How does a small helical protein grip a surface where oily and charged groups lie side by side? The target, a PsbP C-terminal domain-containing protein from Propionispora sp. 2/2-37, offers strands rich in aliphatic and aromatic side chains, interspersed with lysine, arginine and hydroxyl groups. A binder must cover the former without stranding the latter away from water. All structures and changes in binding here are predicted, not measured.

Target sequence: MPCLAKEYLDDELGFKITLPEEWVLVPNPSKAHEVMFIHYNKGYDSYLIIKSSLNRTGSTLDSLSDQEIKDIAYSNFEYLKDNPKFLIENKVIQVHGHKALFFITESTLNNNTPFNRIFSQFTLNDGIYTVSVVTGSSTYDEVLPEIMEMLNTFQPLERKR

Starting binder: NMTEDEKLKEYKKLKKEFNKLKAEFFALHDLIKAGTATPKEKERQLKVGSEIHKSMDKILYVAGLDDMKESDSLIKKL

Predicted complex (target, then binder):
Amino acid sequence: MPCLAKEYLDDELGFKITLPEEWVLVPNPSKAHEVMFIHYNKGYDSYLIIKSSLNRTGSTLDSLSDQEIKDIAYSNFEYLKDNPKFLIENKVIQVHGHKALFFITESTLNNNTPFNRIFSQFTLNDGIYTVSVVTGSSTYDEVLPEIMEMLNTFQPLERKR
Amino acid sequence: NMTEDEKLKEYKKLKKEFNKLKAEFFALHDLIKAGTATPKEKERQLKVGSEIHKSMDKILYVAGLDDMKESDSLIKKL
């Protein structure tokens, strides 16, 4: 089936992605370092947030072993106290050829209709990026492939001066 | 502080408010995409978008997902 996907270019945050057109940008002038997309289809209870900050130290995950990345991730999420229920537990993937933390969790707040969270963090050029998705469980099977395809298209752009 | 029942009730309330904002946002989005939006309608969509962001912050907090706002904590620990 043909996919009606379009590019989203953000030269302020220094990246571009390809997403299905149903993911609609929600502008927020007061939050200069993040973008949010919400899904146009009423049955998709799904949100995508991409945050960026400048990587002033030049640190990357590439210099770490996969186990070192996982250890830091476990430490960080223990601080948040939610003891997440992992569907995919702290995994290292690649985004544009760079190591990225990746995990999928299930919310415990709503036992009958749980939310799934898809998370990735990585660096590209001078940017640190966090990709966070929340979706209702009924659309998870459709959302996950869309997010993985978007991550596969995630590329750096030259930042606007 | 909140029980699981209180969290669920608050979540449902916030979600109802969010869906109202979402409906107005998409109505305004359609006007902008069609090129028929007035300057006032463009201004309104920015305000609705800002309210959507605030509503999402509250929803994520109640759902225990507010770590989605941490942009660089993993990398900065390097």
């Amino acid at each position: 089936m043909p996919c009606l996907a379009k590019e989203y270019l953000d030269d302020e945050l220094g990246f571009k992605i390809t997403l299905p057109e149903e993911w609609v940008l929600v502008p927020n002038p007061s939050k200069a370092h993040e973008v949010m997309f919400i899904h146009y289809n009423k049955g998709y209870d799904s949100y995508l947030i991409i945050k960026s900050s400048l990587n002033r130290t030049g640190s990357t995950l590439d210099s770490l072993s996969d186990q070192e990345i996982k250890d830091i991730a476990y430490s960080n999420f223990e601080y948040l106290k939610d003891n997440p229920k992992f569907l995919i537990e702290n995994k290292v993937i690649q985004v544009h050829g760079h190591k990225a933390l990746f995990f999928i969790t299930e919310s415990t707040l709503n036992n009958n209709t749980p939310f799934n969270r898809i998370f990735s963090q990585f660096t590209l050029n001078d940017g640190i990026y966090t990709v966070s998705v929340v979706t209702g469980s009924s659309t998870y099977d459709e959302v996950l492939p869309e997010i993985m395809e978007m991550l596969n298209t995630f590329q750096p752009l030259e930042r606007k001066r | 502080n909140m029980t699981e029942d209180e969290k669920l009730k608050e979540y449902k309330k916030l979600k109802k408010e969010f869906n109202k904002l979402k409906a107005e946002f998409f109505a305004l989005h359609d006007l902008i995409k069609a090129g028929t939006a007035t300057p006032k309608e463009k201004e309104r969509q920015l305000k609705v978008g800002s309210e959507i962001h605030k509503s999402m912050d509250k929803i994520l907090y109640v759902a225990g997902l507010d770590d989605m706002k941490e942009s660089d904590s993993l990398i900065k620990k390097l």

The binder has 78 residues and three helices. Each trial changes the template, meaning the best design so far, and is judged against it.

## Trial 1: Leu65Tyr and Ser71Asn

Compared with the template, the binder carrying Leu65Tyr and Ser71Asn shows essentially no change in predicted affinity. In the loop before helix 3, Leu65 touches the target's Arg117 and Val134. Tyrosine keeps Arg117, loses Val134 and reaches Leu80, Pro84, Phe115 and Thr105, hydrogen-bonding to the last. Position 71 trades a backbone hydrogen bond to target Gln121 for a bond to Lys51. The exchanges may cancel, and the template stays.

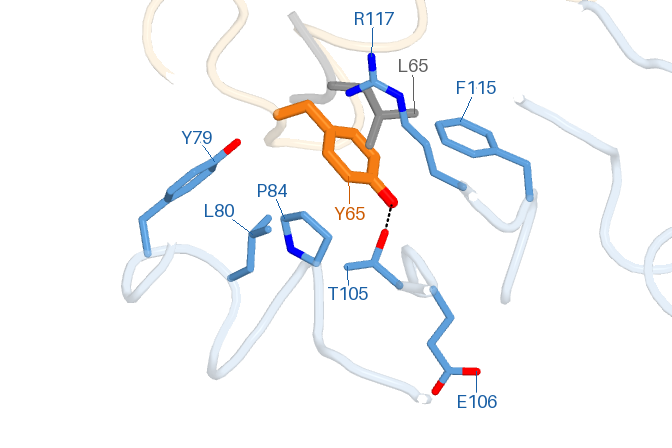
Leu65Tyr near Leu80, Thr105 and Arg117, with the old side chain gray, the new one orange and target residues blue. Only one of the repeated predictions is pictured each time, with dashes for its possible hydrogen bonds; a bond that most other predictions lack is treated as absent in the text.

## Trial 2: Phe26His and Leu46Gln

The predicted binding verdict for Phe26His with Leu46Gln is steady. On helix 1, the smaller, more polar histidine ring holds the target's Ile38 and Tyr40 but releases Val24 and His39. On helix 2, glutamine rests against target Pro27 as leucine does. Both sites seem to tolerate some polarity, but neither change is kept.

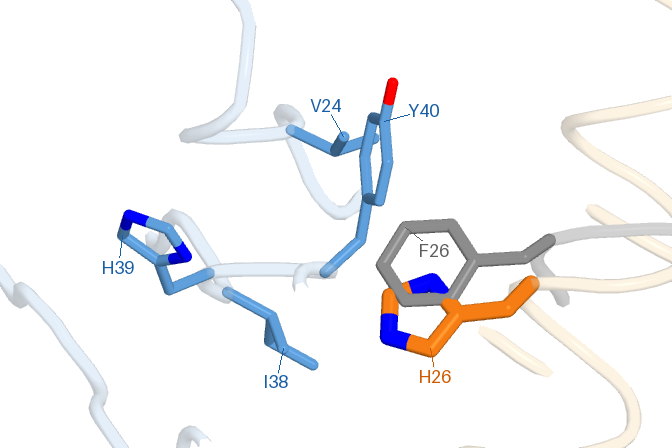
Phe26His beside target Val24, Ile38, His39 and Tyr40.

## Trial 3: Met68Asp and Ser71Asn

Introduced into helix 3, Met68Asp and Ser71Asn are computed to be neutral for binding. Methionine lies against the target's Arg117, whereas aspartate forms a salt bridge with Lys51. Position 71 loses its bond to target Gln121 and finds no lasting partner. A gain may offset a loss, and the template stands.

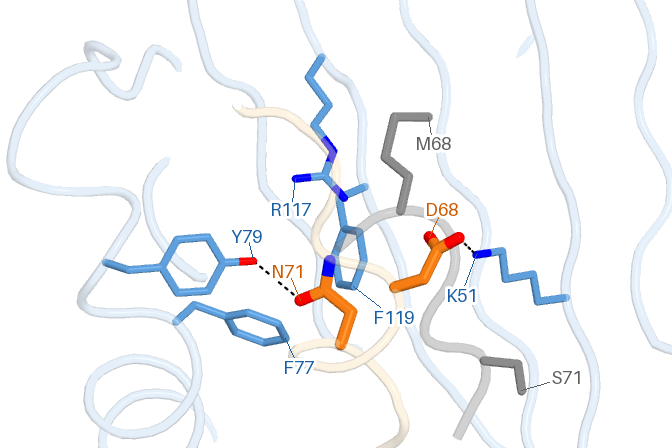
Ser71Asn and Met68Asp near target Lys51, Tyr79 and Arg117, with the old binder laid onto the new pose.

## Trial 4: Leu8Ser and Ala63Leu

Our model suggests that Leu8Ser with Ala63Leu enhances recognition of the target. Position 8 only grazes the target's Leu109 and Asn110, before and after. On helix 2, Ala63 scarcely reaches the target, but leucine settles against Leu109 and Phe115. Covering this hydrophobic patch is the likelier explanation, although neither change is tested alone. Both enter the template.

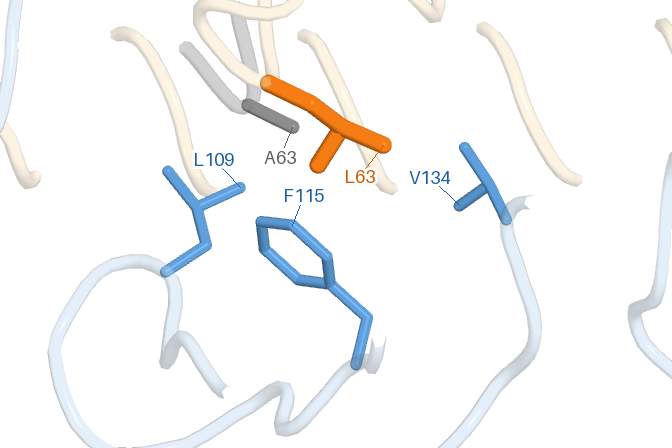
Ala63Leu facing target Leu109, Phe115 and Val134.

## Trial 5: Asp5Gly and Lys33Gly

The Asp5Gly, Lys33Gly variant is expected to bind about as strongly as the template. Glycine removes a hydrogen bond to target Asn110 and a salt bridge to target Glu21, at opposite ends of helix 1. Such peripheral pairs may be worth little because water competes for them. Neither change is kept.

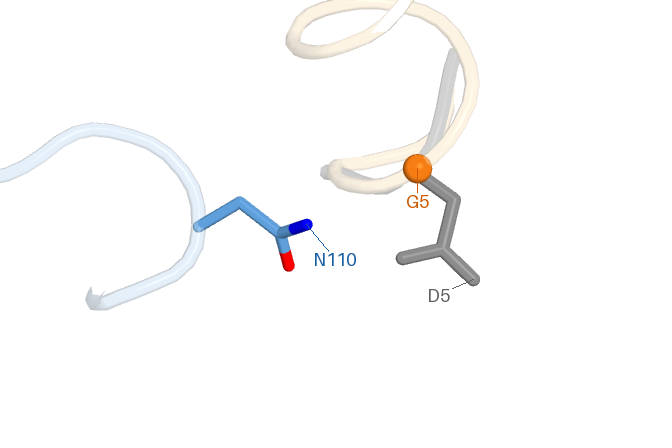
Asp5Gly beside target Asn110.

## Trial 6: Met56His and Asp72Leu

Against the template, the binder carrying Met56His and Asp72Leu shows a large predicted loss of affinity. On helix 2, Met56 nestles against the target's Met36 and Tyr47. Histidine touches both and adds Ile49, but a rigid polar ring may suit this oily surface less well than flexible methionine. Leu72 also forfeits aspartate's hydrogen bond to target Ser53. The pair is discarded.

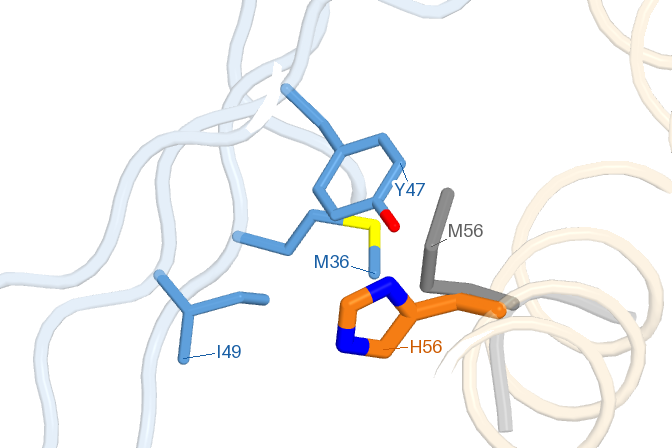
Met56His among target Met36, Tyr47 and Ile49.

## Trial 7: Leu63Ile and Asp72Leu

For Leu63Ile with Asp72Leu, modelled binding holds steady. Isoleucine covers the target's Leu109 and Phe115 much as leucine does. Leu72 again loses the bond to target Ser53, this time without evident penalty, which points to His56 as the main problem in trial 6. The template stays.

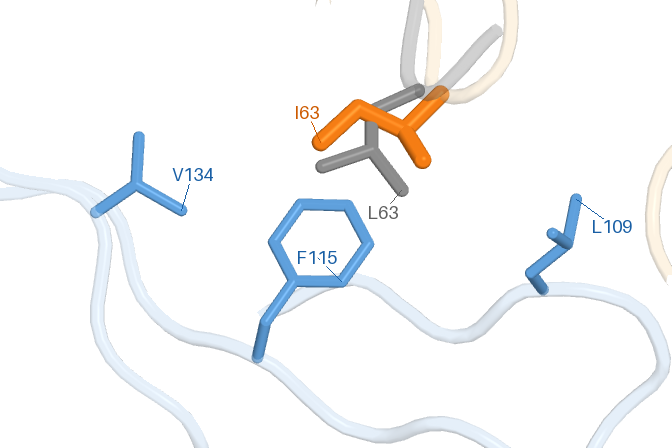
Leu63Ile facing target Leu109, Phe115 and Val134.

## Trial 8: Leu46Ile and Lys69Asp

In this binder, Leu46Ile and Lys69Asp are predicted to be neutral. Isoleucine pulls back from the target's Pro27, and position 69 on helix 3 loses its backbone hydrogen bond to target Lys51. Neither contact appears essential, and neither change is adopted.

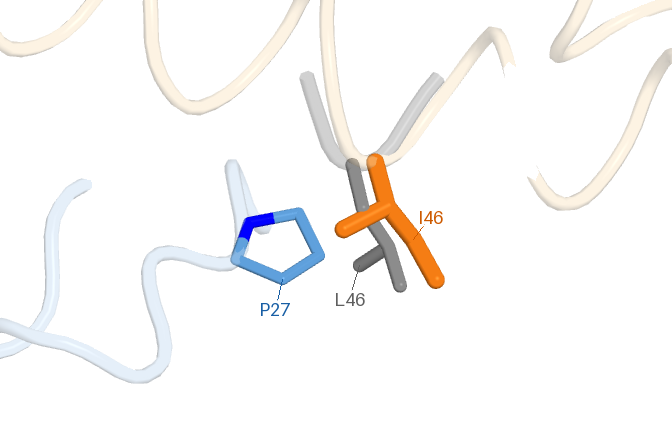
Leu46Ile beside target Pro27.

## Trial 9: Asp5Glu and Lys69Met

The model suggests that Asp5Glu with Lys69Met leaves recognition about the same. The longer glutamate loses the hydrogen bond to target Asn110. Methionine retains the bond to target Lys51, which uses the binder's backbone and so does not require lysine. The template is unchanged.

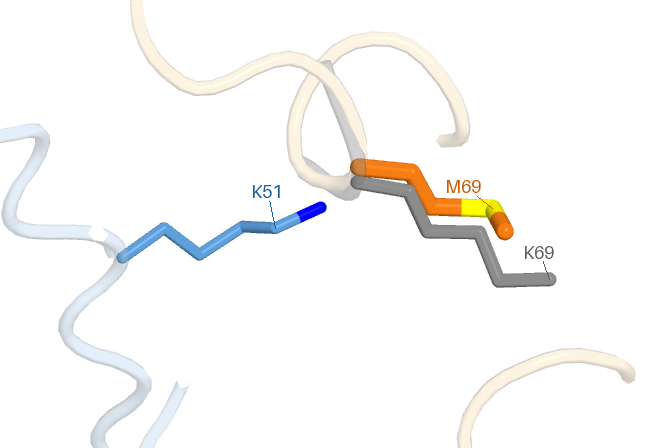
Lys69Met beside target Lys51.

## Trial 10: Leu46Phe and Leu74Ile

The Leu46Phe, Leu74Ile variant probably binds as strongly as the template, by prediction. Phenylalanine extends from the target's Pro27 to Pro29. On helix 3, isoleucine keeps target Leu61, Ile72 and Leu101 and the backbone bond to Gln121, while swapping Ala73 for Asn76. Nearby binder residues lose hydrogen bonds, perhaps offsetting any added packing. The template stays.

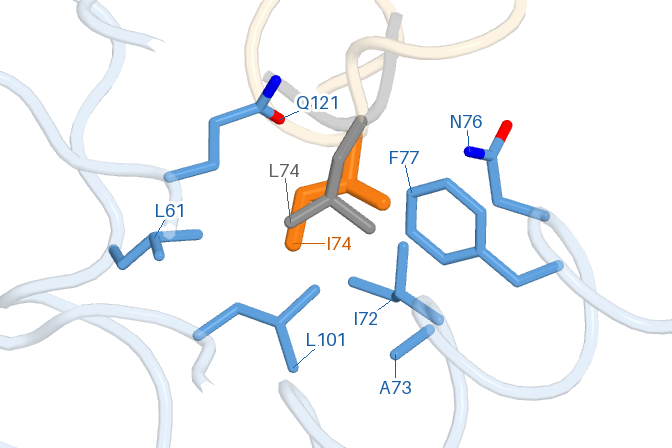
Leu74Ile among target Leu61, Ile72, Asn76, Leu101 and Gln121.

## Trial 11: Leu63Glu and Lys76Phe

Relative to the template, the binder carrying Leu63Glu and Lys76Phe shows a large loss of computed affinity. Glutamate abandons the target's Leu109 and Phe115 and hydrogen-bonds to Tyr47. On helix 3, Lys76 hardly meets the target, whereas phenylalanine presses against a broad area including Leu61, Phe122 and Ile128. A charge at the hydrophobic position 63 plausibly costs more than this repays, though the bulky ring may itself disturb the fit. Both are dropped.

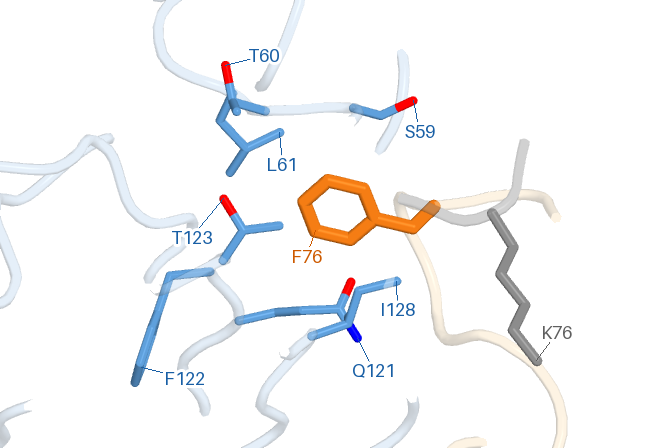
Lys76Phe against target Leu61, Gln121, Phe122 and Ile128.

## Trial 12: Met68Asp and Ser71His

The predicted verdict for Met68Asp with Ser71His is improved binding. Position 68 leaves the target's Ser132 and Val134 for a salt bridge with Lys51, despite the like charge of target Glu34 nearby. Ser71 offers only a backbone bond to target Gln121. Histidine instead lies across the strands at Lys51 to Ser53 and Ile128 to Thr130, hydrogen-bonding to Ser53 and Thr130.

A ring with polar nitrogens suits a surface bearing both hydrocarbon and hydroxyls. Since Asp68 brings no gain alongside Asn71 in trial 3, histidine is the likelier source, though that trial uses an earlier template and the two may cooperate. Both changes are carried forward.

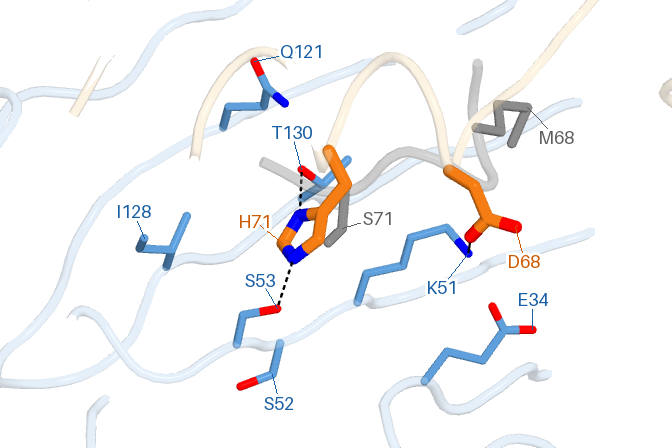
Ser71His and Met68Asp near target Glu34, Lys51, Ser53 and Thr130.

## Trial 13: Glu4Gln and Lys22Val

Introduced into helix 1, Glu4Gln and Lys22Val are expected to be neutral for binding. Position 4 touches target Asn110 either way. Lys22 hydrogen-bonds to the target's backbone at His39, Asn41 and Tyr44, while valine leans on Ile38 and Tyr44. Packing seems to substitute for polar bonding, and the template stays.

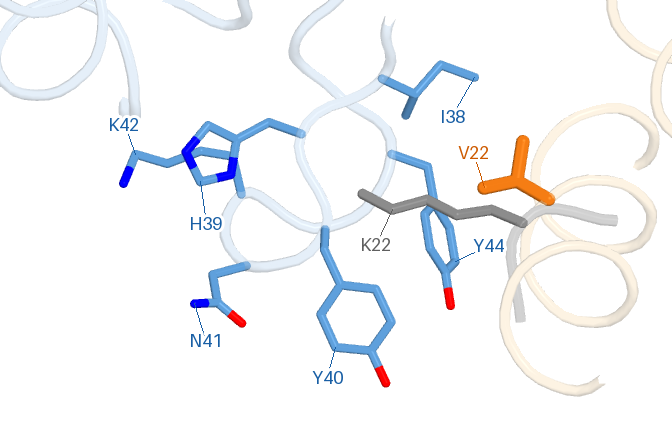
Lys22Val near target Ile38, His39, Asn41 and Tyr44.

## Trial 14: Phe26Tyr and Glu70Leu

Our model suggests that Phe26Tyr with Glu70Leu hinders recognition. Tyrosine loses target Val24 but gains a hydrogen bond to the backbone of His39. On helix 3, Glu70 forms a salt bridge with the target's Arg117 and a hydrogen bond with Tyr79. Leucine can make neither, though it still touches Phe119, and the binder's Asp66 also loses Tyr79. This broken polar network is the likelier cause. Neither change is kept.

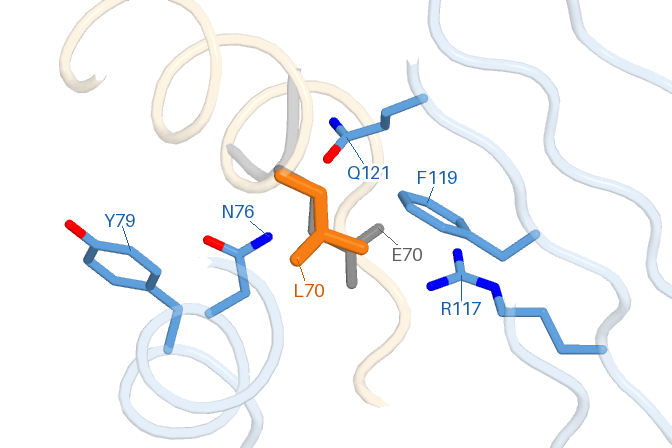
Glu70Leu near target Tyr79, Arg117 and Phe119.

## Trial 15: Glu4Gln and Phe18Gln

The Glu4Gln, Phe18Gln variant is predicted to bind about as strongly as the template. Gln4 only brushes the target's Leu109 and Asn110. Further along helix 1, Gln18 preserves phenylalanine's contact with target Tyr47 and adds a hydrogen bond, so a ring seems unnecessary there. The template stands.

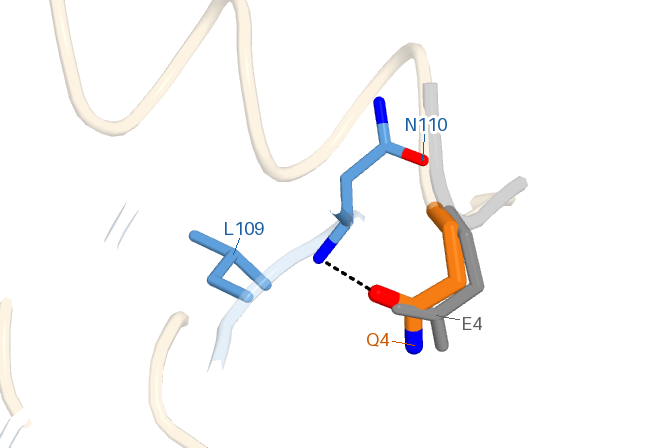
Glu4Gln beside target Leu109 and Asn110.

## Trial 16: Lys15Trp and Phe25Leu

Compared with the template, the binder carrying Lys15Trp and Phe25Leu, both on helix 1, shows a predicted loss of affinity. Tryptophan lies against the target's Asp45, Ser46 and Tyr47 but cannot replace lysine's salt bridge to Asp45. Phe25 spans target Val24, Val26 and Pro27, whereas the smaller leucine reaches only Pro27. Either loss could be responsible, and the pair is discarded.

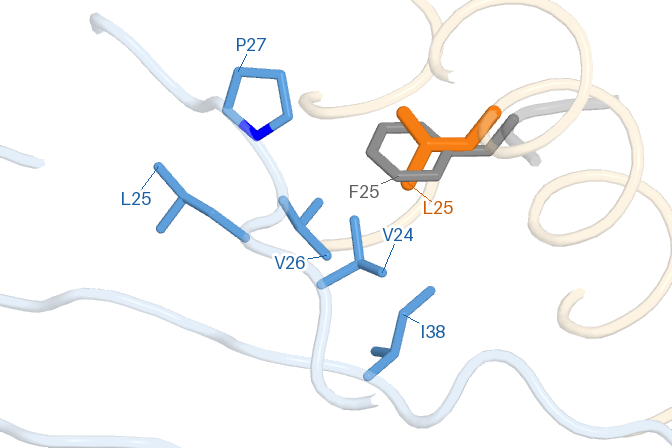
Phe25Leu beside target Val24, Val26 and Pro27.

## Trial 17: Tyr11Arg and Glu70Leu

For Tyr11Arg with Glu70Leu, modelled binding worsens. On helix 1, Tyr11 covers the target's Leu109 and Thr113, while arginine merely skims Asn110. Leu70 again gives up target Arg117 and Tyr79. The repeated setback strengthens the case for glutamate, although losing the tyrosine may contribute. The template stays.

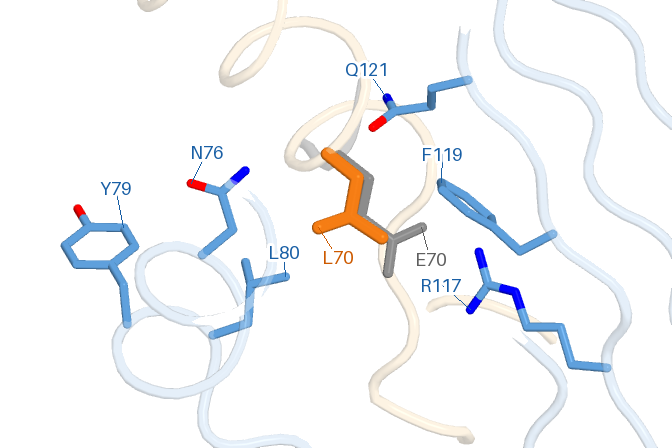
Glu70Leu near target Asn76, Tyr79, Arg117 and Phe119.

## What this target wants

The best design comes from trial 12 and carries Leu8Ser, Ala63Leu, Met68Asp and Ser71His. It is predicted to bind far better than the start, with a confidently modelled interface.

Final binder: NMTEDEKSKEYKKLKKEFNKLKAEFFALHDLIKAGTATPKEKERQLKVGSEIHKSMDKILYVLGLDDDKEHDSLIKKL

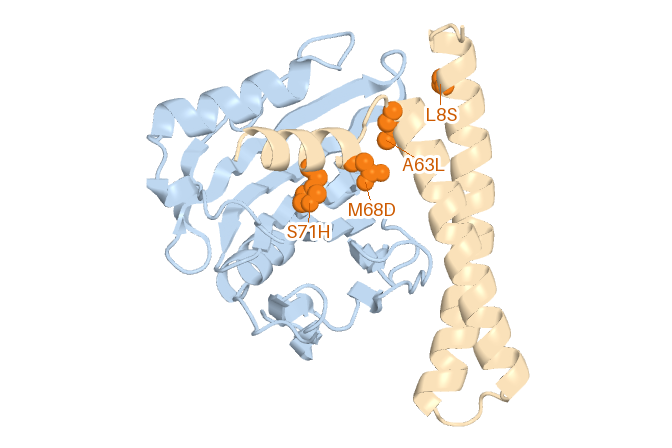
The final complex, with the target pale blue, the binder pale orange and side chains that differ from the start as orange spheres.

The predictions favor hydrophobic side chains over the target's oily patches: leucine or isoleucine at binder position 63 against Leu109 and Phe115, and methionine at 56 against Met36 and Tyr47. Less certainly, they favor keeping the binder's Tyr11 and Phe25, and its Lys15 opposite target Asp45.

On helix 3, they favor matched polar groups: histidine at 71 for target Ser53 and Thr130, glutamate at 70 for Arg117 and Tyr79, and possibly aspartate at 68 for Lys51. Binder positions 4, 5, 33, 46 and 69 appear forgiving.

Because the changes come in pairs, individual assignments remain inferences. The designs predicted to suffer put a charge at 63, a polar ring at 56 or leucine at 70, or remove the binder's Lys15 and Phe25 together. Those are the moves to avoid, even where they create new contacts.